Q: The target is EOG090X06TI from Daphnia, or possibly one domain of it: MDVLEKDEFLKAYRSISAQLKKKFVGFRQEVRRPNVIDAVDGFESLSRQQLDLGFTELSAACRLAAAQLEQSIGLIAGSSSARPGVEYNNLFVESARTFSLSNEQATTYECYEGAIGSTNDASLAWFTSMEAGQTALQLNDYQNAISFFTKAFKLSENETEKSLSGHFLASSFIRQGYFPEALKTLSIIKSNQKNLMTQTLLALNLKRCGNGESQLSRILIDVFENSSNSFQPQSLQYAVDALKLGELDETSIETMWSYLNLDQQQLLLYLLNSK

The starting design is a 94-residue minibinder: MRRKGRDKDDFPDFQDALAEAEQRIERADYRDPDEVANLAERIKEIFEDFDLFSHERYLLRFIFRFILEKREEAGGGDLSDVVKRFDRLLRRRR

Predicted starting complex, target first:
């Protein structure tokens, strides 16, 4: 987009925004609804024009301006004044995706927050929070990933949602070094061999740090008990048993390594290097 | 209106503020680095008391990039300190 095209866009945007300037007529409610409807139509038209020119970010900004006008003043009096919450959610999510591709991180997260807040449907808010968290991970922003996955975890209405959001939340905690938080999260979701392996590696790391927190003592005991005969193949179980005793050798490490995901490999390396 | 707690005489609404910003952008001498820095600072002042929506914050970043491009088009040097100052300002607004 060159300087002339930017200048033309700015002038067009301002011209549409100027339609919102109210003409005070004393006893009449000024033409708030017609002016806002005209401005909404103007921003939607400018949005289509920018999209046709390939300027997807400016198109998204115009669509957001139109949506914000609709939401802020409540164009509910007419049959066409407000959209269902799912349509606002879709708009904000599409905008977030557009801005994320352009490295507009702050705008991306604000769009996701708008999407989450635009609906009362907990399932839709859950999916939106999960997408936001995954986008934050792709941008290497683990703090915002934790924030969005925490929202998803709190919104979870069934075991599948709870397990998925809990897994991503725990992974984000692990990448930030928040091992107690990761272990607490994993301890309240459905267990399987993969989850138990992550919990075991977290518990071993916390035990080596001399963590005497009573809040974690029950969780640590349960993890060590549950990990005693829960891994397949048997060679993996032997390696885990050796690790719990501090007797892990090079052969056992090689055996474990191929069964571990990236987070588990990182936890194992941290454990082996923290002498 | 989305403005908070301002005296009514400066820029009572967003469209008035945007019109003022556009006028100053058009009038500036982009060959003069002090005038470009003053332009950037004045635009910051115009919008600092607004509760900006996400797309409006994006629009402000668009405006500051536009100013830098006009300076480059006029043969001026890099104003990275000015850009850094505005970037810090925009990150502080919520």
């Amino acid at each position: 987009m060159d300087v002339l095209e930017k200048d033309e866009f700015l002038k067009a945007y301002r011209s549409i925004s100027a339609q919102l300037k109210k003409k005070f007529v004393g006893f009449r409610q000024e033409v708030r609804r017609p002016n806002v409807i005209d401005a909404v139509d103007g921003f939607e038209s400018l949005s289509r024009q920018q999209l046709d020119l390939g300027f997807t970010e400016l198109s998204a900004a115009c669509r957001l301006a139109a949506a914000q006008l609709e939401q802020s003043i409540g164009l509910i009096a007419g049959s066409s004044s407000a959209r269902p919450g799912v349509e606002y959610n879709n708009l904000f999510v599409e905008s977030a995706r557009t801005f994320s591709l352009s490295n507009e991180q702050a705008t991306t997260y604000e769009c996701y927050e708008g999407a989450i807040g635009s609906t009362n449907d907990a399932s839709l808010a859950w999916f939106t929070s999960m997408e936001a968290g995954q986008t934050a991970l792709q941008l290497n922003d683990y703090q915002n990933a934790i924030s969005f996955f925490t929202k998803a975890f709190k919104l979870s209405e069934n075991e599948t949602e709870k397990s998925l959001s809990g897994h991503f939340l725990a992974s984000s905690f692990i990448r930030q070094g928040y091992f107690p938080e990761a272990l607490k999260t994993l301890s309240i979701i459905k267990s399987n061999q993969k989850n138990l392996m992550t919990q075991t590696l977290l518990a071993l790391n916390l035990k080596r740090c001399g963590n005497g927190e009573s809040q974690l003592s029950r969780i640590l005991i349960d993890v060590f008990e549950n990990s005693s005969n829960s891994f397949q193949p048997q060679s993996l179980q032997y390696a885990v048993d050796a690790l719990k005793l501090g007797e892990l050798d090079e052969t056992s490490i090689e055996t474990m390594w191929s069964y571990l995901n990236l987070d588990q490999q990182q936890l194992l390396l941290y454990l082996l290097n923290s002498k | 209106m989305r403005r908070k707690g301002r005296d009514k005489d400066d820029f009572p609404d967003f469209q008035d503020a945007l019109a003022e910003a556009e006028q100053r952008i058009e009038r500036a001498d982009y060959r003069d680095p002090d005038e470009v820095a003053n332009l950037a600072e004045r635009i910051k002042e115009i919008f600092e008391d607004f509760d900006l929506f996400s797309h409006e914050r994006y629009l402000l970043r668009f405006i500051f990039r536009f100013i830098l491009e006009k300076r480059e088009e006029a043969g001026g040097g890099d104003l990275s300190d000015v850009v850094k100052r505005f970037d810090r300002l925009l990150r502080r607004r919520r």

A: All structures and binding effects here are computed predictions, not measurements.

Q: What happens with arginine in place of Ala19 and serine in place of Arg61? These binder residues only graze the target's Arg14 and Glu104, respectively.

A: Predicted binding is reduced, so the starting design remains the running best. The binder shifts, and its His55 gains a hydrogen bond to the target's Gln68. Arg19 lies against the target's Arg14 and near Lys21, where like charges probably repel, though the serine may also contribute.

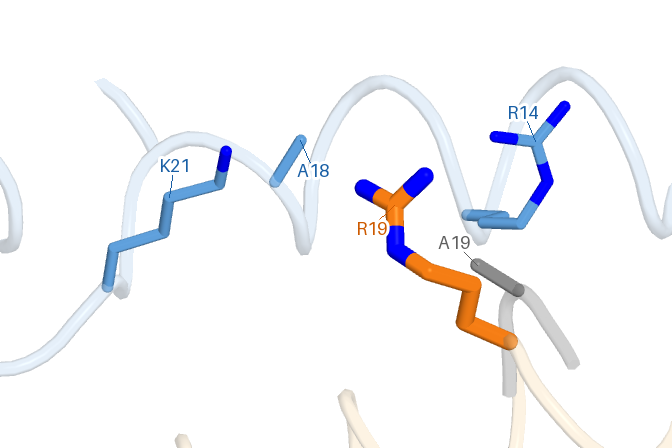
Arginine in place of Ala19 near Arg14 and Lys21, with the old side chain gray, the new one orange and target residues blue. Each close-up shows one of several predicted models, with close polar atoms joined by dashes; only those that persist from model to model count as bonds in the text.

Q: The binder's Ser54 packs against the target's Glu110, and Arg57 forms a salt bridge with it. What about glycine in place of Ser54 and histidine in place of Arg57?

A: Predicted binding is greatly reduced, and no reliable complex emerges. Histidine is shorter than arginine and mostly uncharged, while glycine can loosen a helix, so either could be responsible.

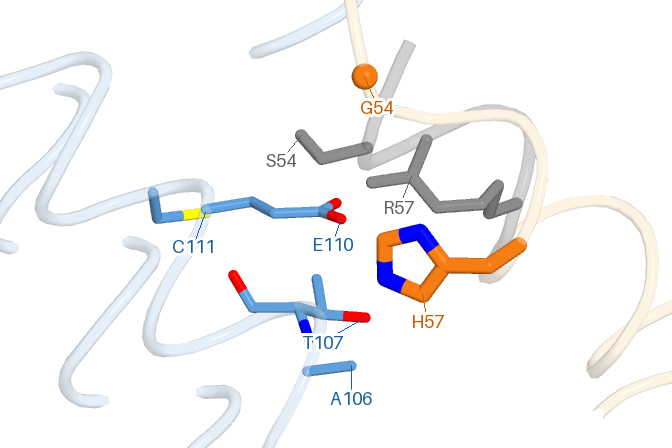
Glycine in place of Ser54 and histidine in place of Arg57, overlaid on the earlier pose near the target's Thr107 and Glu110.

Q: And tryptophan in place of both Asp16 and Glu26 on the binder's first helix? Asp16 has a salt bridge to the target's Lys21, while Glu26 brushes Lys11.

A: This variant is predicted to bind more weakly, and its placement is uncertain. Removing acids beside target lysines plausibly costs attraction, and the bulky rings may fit poorly.

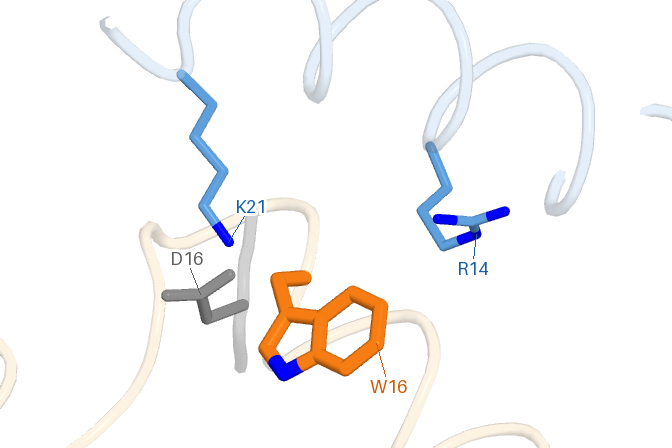
Tryptophan in place of Asp16, overlaid on the earlier pose beside the target's Arg14 and Lys21.

Q: Arg65, in the binder's third helix, forms a salt bridge with the target's Glu104. How does proline in place of Arg65 fare?

A: Predicted binding is sharply reduced, with no dependable pose. Proline removes the charge and lacks a backbone amide hydrogen, so it probably disrupts a helix that supplies much of the interface.

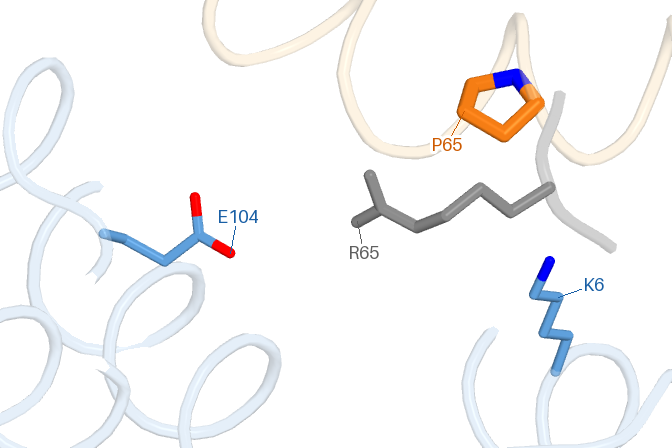
Proline in place of Arg65, with the target's Lys6 and Glu104.

Q: What about tyrosine in place of Lys70, a binder residue that hardly meets the target's Val3?

A: The design is predicted to bind far more weakly and cannot be placed with confidence. Such a marginal contact does not explain the loss.

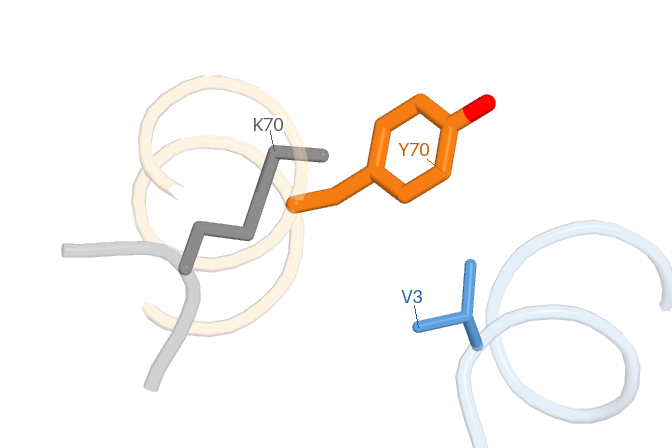
Tyrosine in place of Lys70, near the target's Val3.

Q: The binder's Gln15 rests against the target's Ser17 and Lys21. What does lysine in place of Gln15 do?

A: Predicted binding is reduced. Lys15 touches the target's Ala18 instead, perhaps pushed away from Lys21 by their shared charge. New contacts from the binder's Leu59 to Leu10 and Arg65 to Glu57 do not compensate.

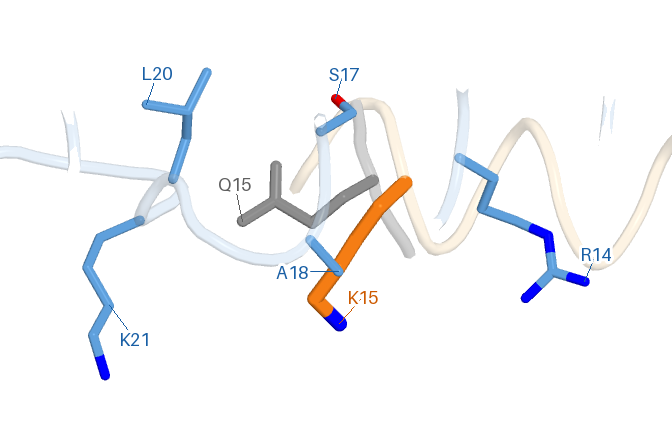
Lysine in place of Gln15, near the target's Ser17, Ala18 and Lys21.

Q: And leucine in place of that same Gln15?

A: Here predicted binding is much reduced, and no convincing pose appears. With lysine also losing, the site seems to prefer a neutral, polar side chain that can hydrogen-bond.

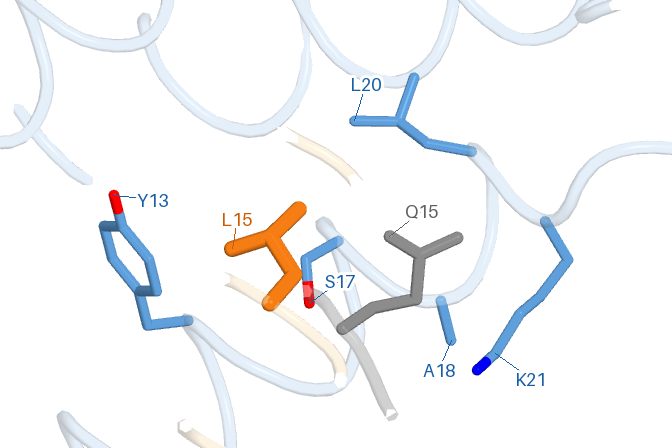
Leucine in place of Gln15, near the target's Ser17, Leu20 and Lys21.

Q: What follows from tyrosine in place of Arg57, with serine in place of Arg61? The first arginine pairs with the target's Glu110, and the second skims Glu104.

A: The variant is predicted to bind much more weakly, without a trustworthy pose. Both trials replacing Arg57 suggest that this acidic patch needs positive partners, but neither isolates that residue.

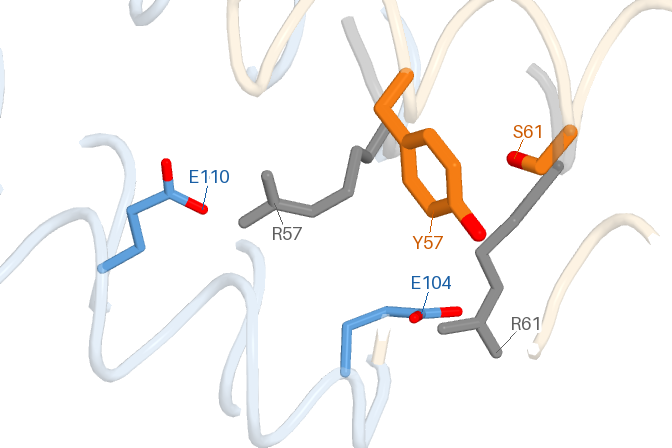
Tyrosine in place of Arg57 and serine in place of Arg61, with the target's Glu104 and Glu110.

Q: The binder's His55 contacts the target's Ala61, Leu64, Ala65 and Gln68. Tyr58 hydrogen-bonds to Glu57 and lies against Leu58, Ala61, Phe99 and Glu104. What about valine in place of His55 and isoleucine in place of Tyr58?

A: Predicted binding is heavily reduced, leaving the pose unresolved. These smaller, branched side chains probably cannot fill the space the rings occupy, and neither offers a polar group.

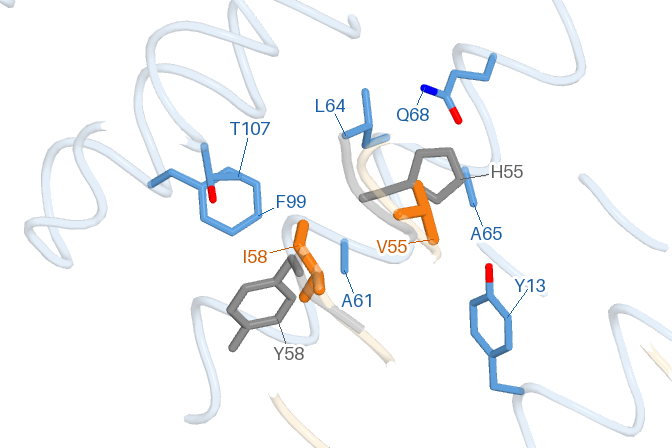
Valine in place of His55 and isoleucine in place of Tyr58, near the target's Ala61, Leu64, Gln68 and Phe99.

Q: How does arginine in place of Phe14 do? That binder residue makes only glancing contact with the target's Ser17.

A: Predicted binding is reduced. The arginine finds no lasting partner, and the binder's Leu18 loses contact with the target's Arg14, although Phe11, Leu59 and Phe62 gain packing. The phenylalanine may help position the first helix.

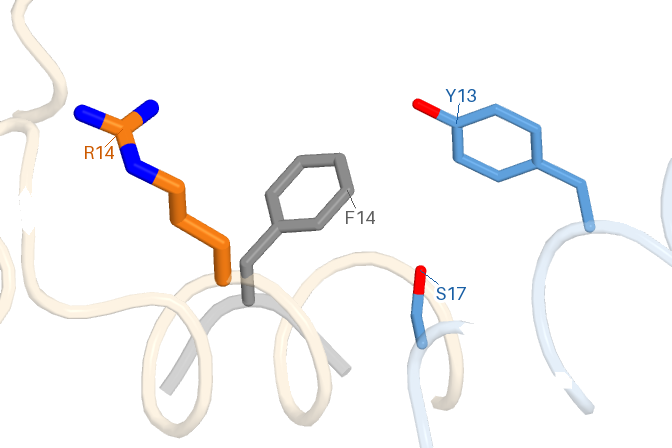
Arginine in place of Phe14, near the target's Tyr13 and Ser17.

Q: What about aspartate in place of Ala19 and isoleucine in place of Leu59? The alanine grazes the target's Arg14, and the leucine rests on Tyr13.

A: Predicted binding is greatly improved, and this becomes the running best. Asp19 forms a salt bridge with the target's Lys21, while Ile59 reaches Phe9 as well as Tyr13. An acid suiting this basic patch fits the earlier loss with arginine here, but the extra hydrophobic packing could matter as much.

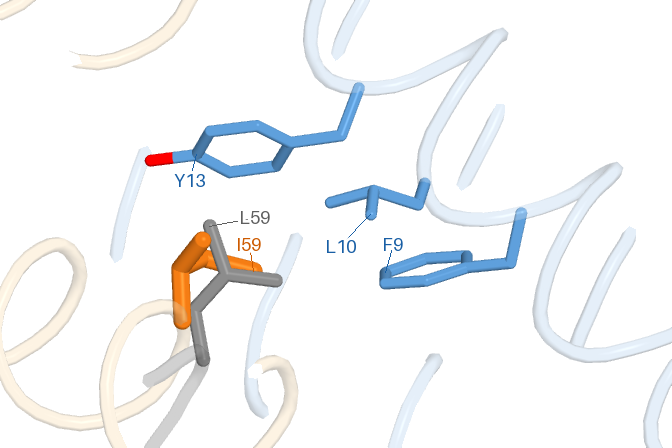
Isoleucine in place of Leu59, beside the target's Phe9, Leu10 and Tyr13.

Q: On that design, what about isoleucine in place of Glu69 and tyrosine in place of Glu73? Glu69 has a salt bridge to the target's Lys6, and Glu73 touches Val3.

A: It is predicted to bind more weakly than the running best. Both new residues touch Val3, and Ile69 still meets Lys6, but the salt bridge is gone. The binder also loses a backbone hydrogen bond between His55 and the target's Gln68, and Arg61's salt bridge to Glu110. Hydrophobic contact seems a poor exchange for these polar links.

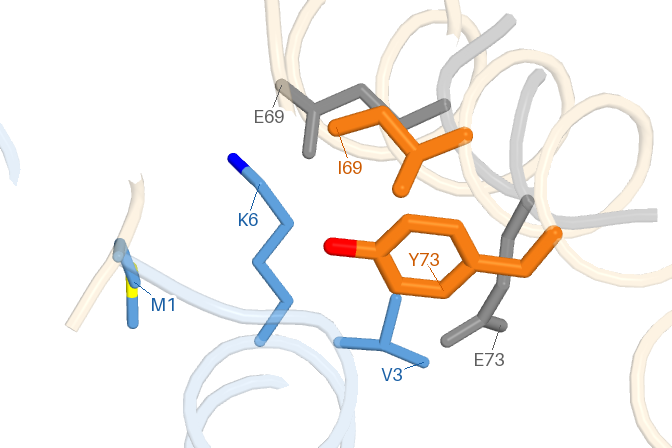
Isoleucine in place of Glu69 and tyrosine in place of Glu73, near the target's Val3 and Lys6.

Q: The binder's Leu18 lies against the target's Tyr13 and Arg14. What does phenylalanine in place of Leu18 do?

A: Predicted binding is improved, and the mutation joins the running best. Phe18 keeps both partners, and its flat ring probably suits their aromatic and guanidinium groups. Elsewhere, the binder's Glu26 and Arg61 gain salt bridges to Lys11 and Glu104, and Phe62 reaches Leu10.

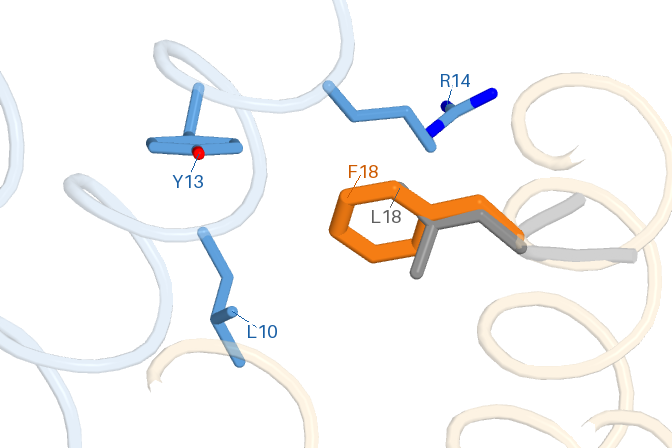
Phenylalanine in place of Leu18, beside the target's Tyr13 and Arg14.

Q: And aspartate in place of Gln23, with alanine in place of Ser54? Gln23 has no stable target contact. Ser54 now hydrogen-bonds to the target's Gln68 through both side chain and backbone, and touches Glu110.

A: Predicted binding is essentially unchanged, so the running best stands. Asp23 also finds no partner, while Ala54 keeps the backbone bond and the Glu110 contact, suggesting that the serine hydroxyl is dispensable.

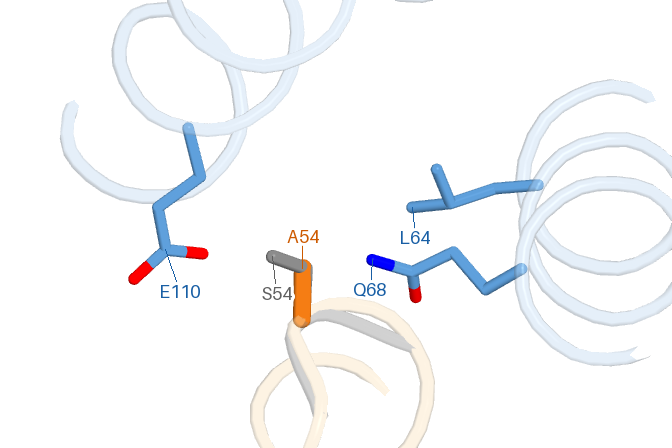
Alanine in place of Ser54, near the target's Gln68 and Glu110.

Q: Which design is best overall?

A: The one carrying Phe18, Asp19 and Ile59, which has a confidently modelled interface and is predicted to bind far more tightly than the start: MRRKGRDKDDFPDFQDAFDEAEQRIERADYRDPDEVANLAERIKEIFEDFDLFSHERYILRFIFRFILEKREEAGGGDLSDVVKRFDRLLRRRR

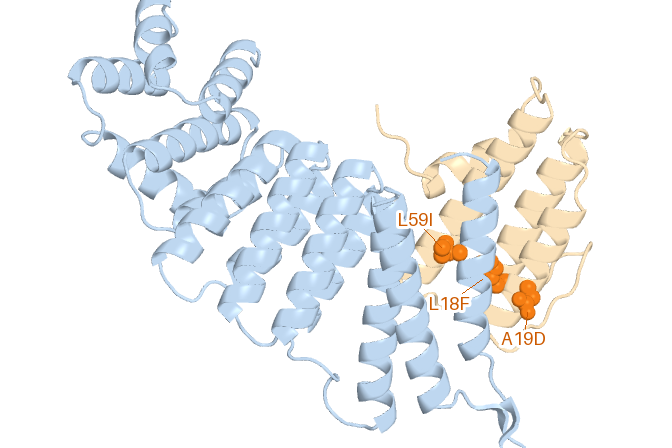
The final complex, with the target pale blue, the binder pale orange and side chains that differ from the start as orange spheres.

Q: What does this target want from a binder?

A: The predictions favor a hydrophobic center bordered by matched charges. On the binder's third helix, Ile59, Phe62, Ile63 and Phe66 cover the target's surface around Phe9, Leu10 and Tyr13, while His55 and Tyr58 supply rings that also hydrogen-bond. Arginines at 57 and 61 meet the target's Glu110 and Glu104, and Glu69 pairs with Lys6.

On the first helix, they favor neutral, polar Gln15, an aromatic ring at 18, and acids at 19, 22 and 26 facing the target's Arg14, Lys21 and Lys11. They disfavor positive charge near that basic patch, proline in the third helix, smaller side chains at 55 and 58 together, and trading salt bridges for bulk. Even the peripheral Phe14 and Lys70 appear worth keeping.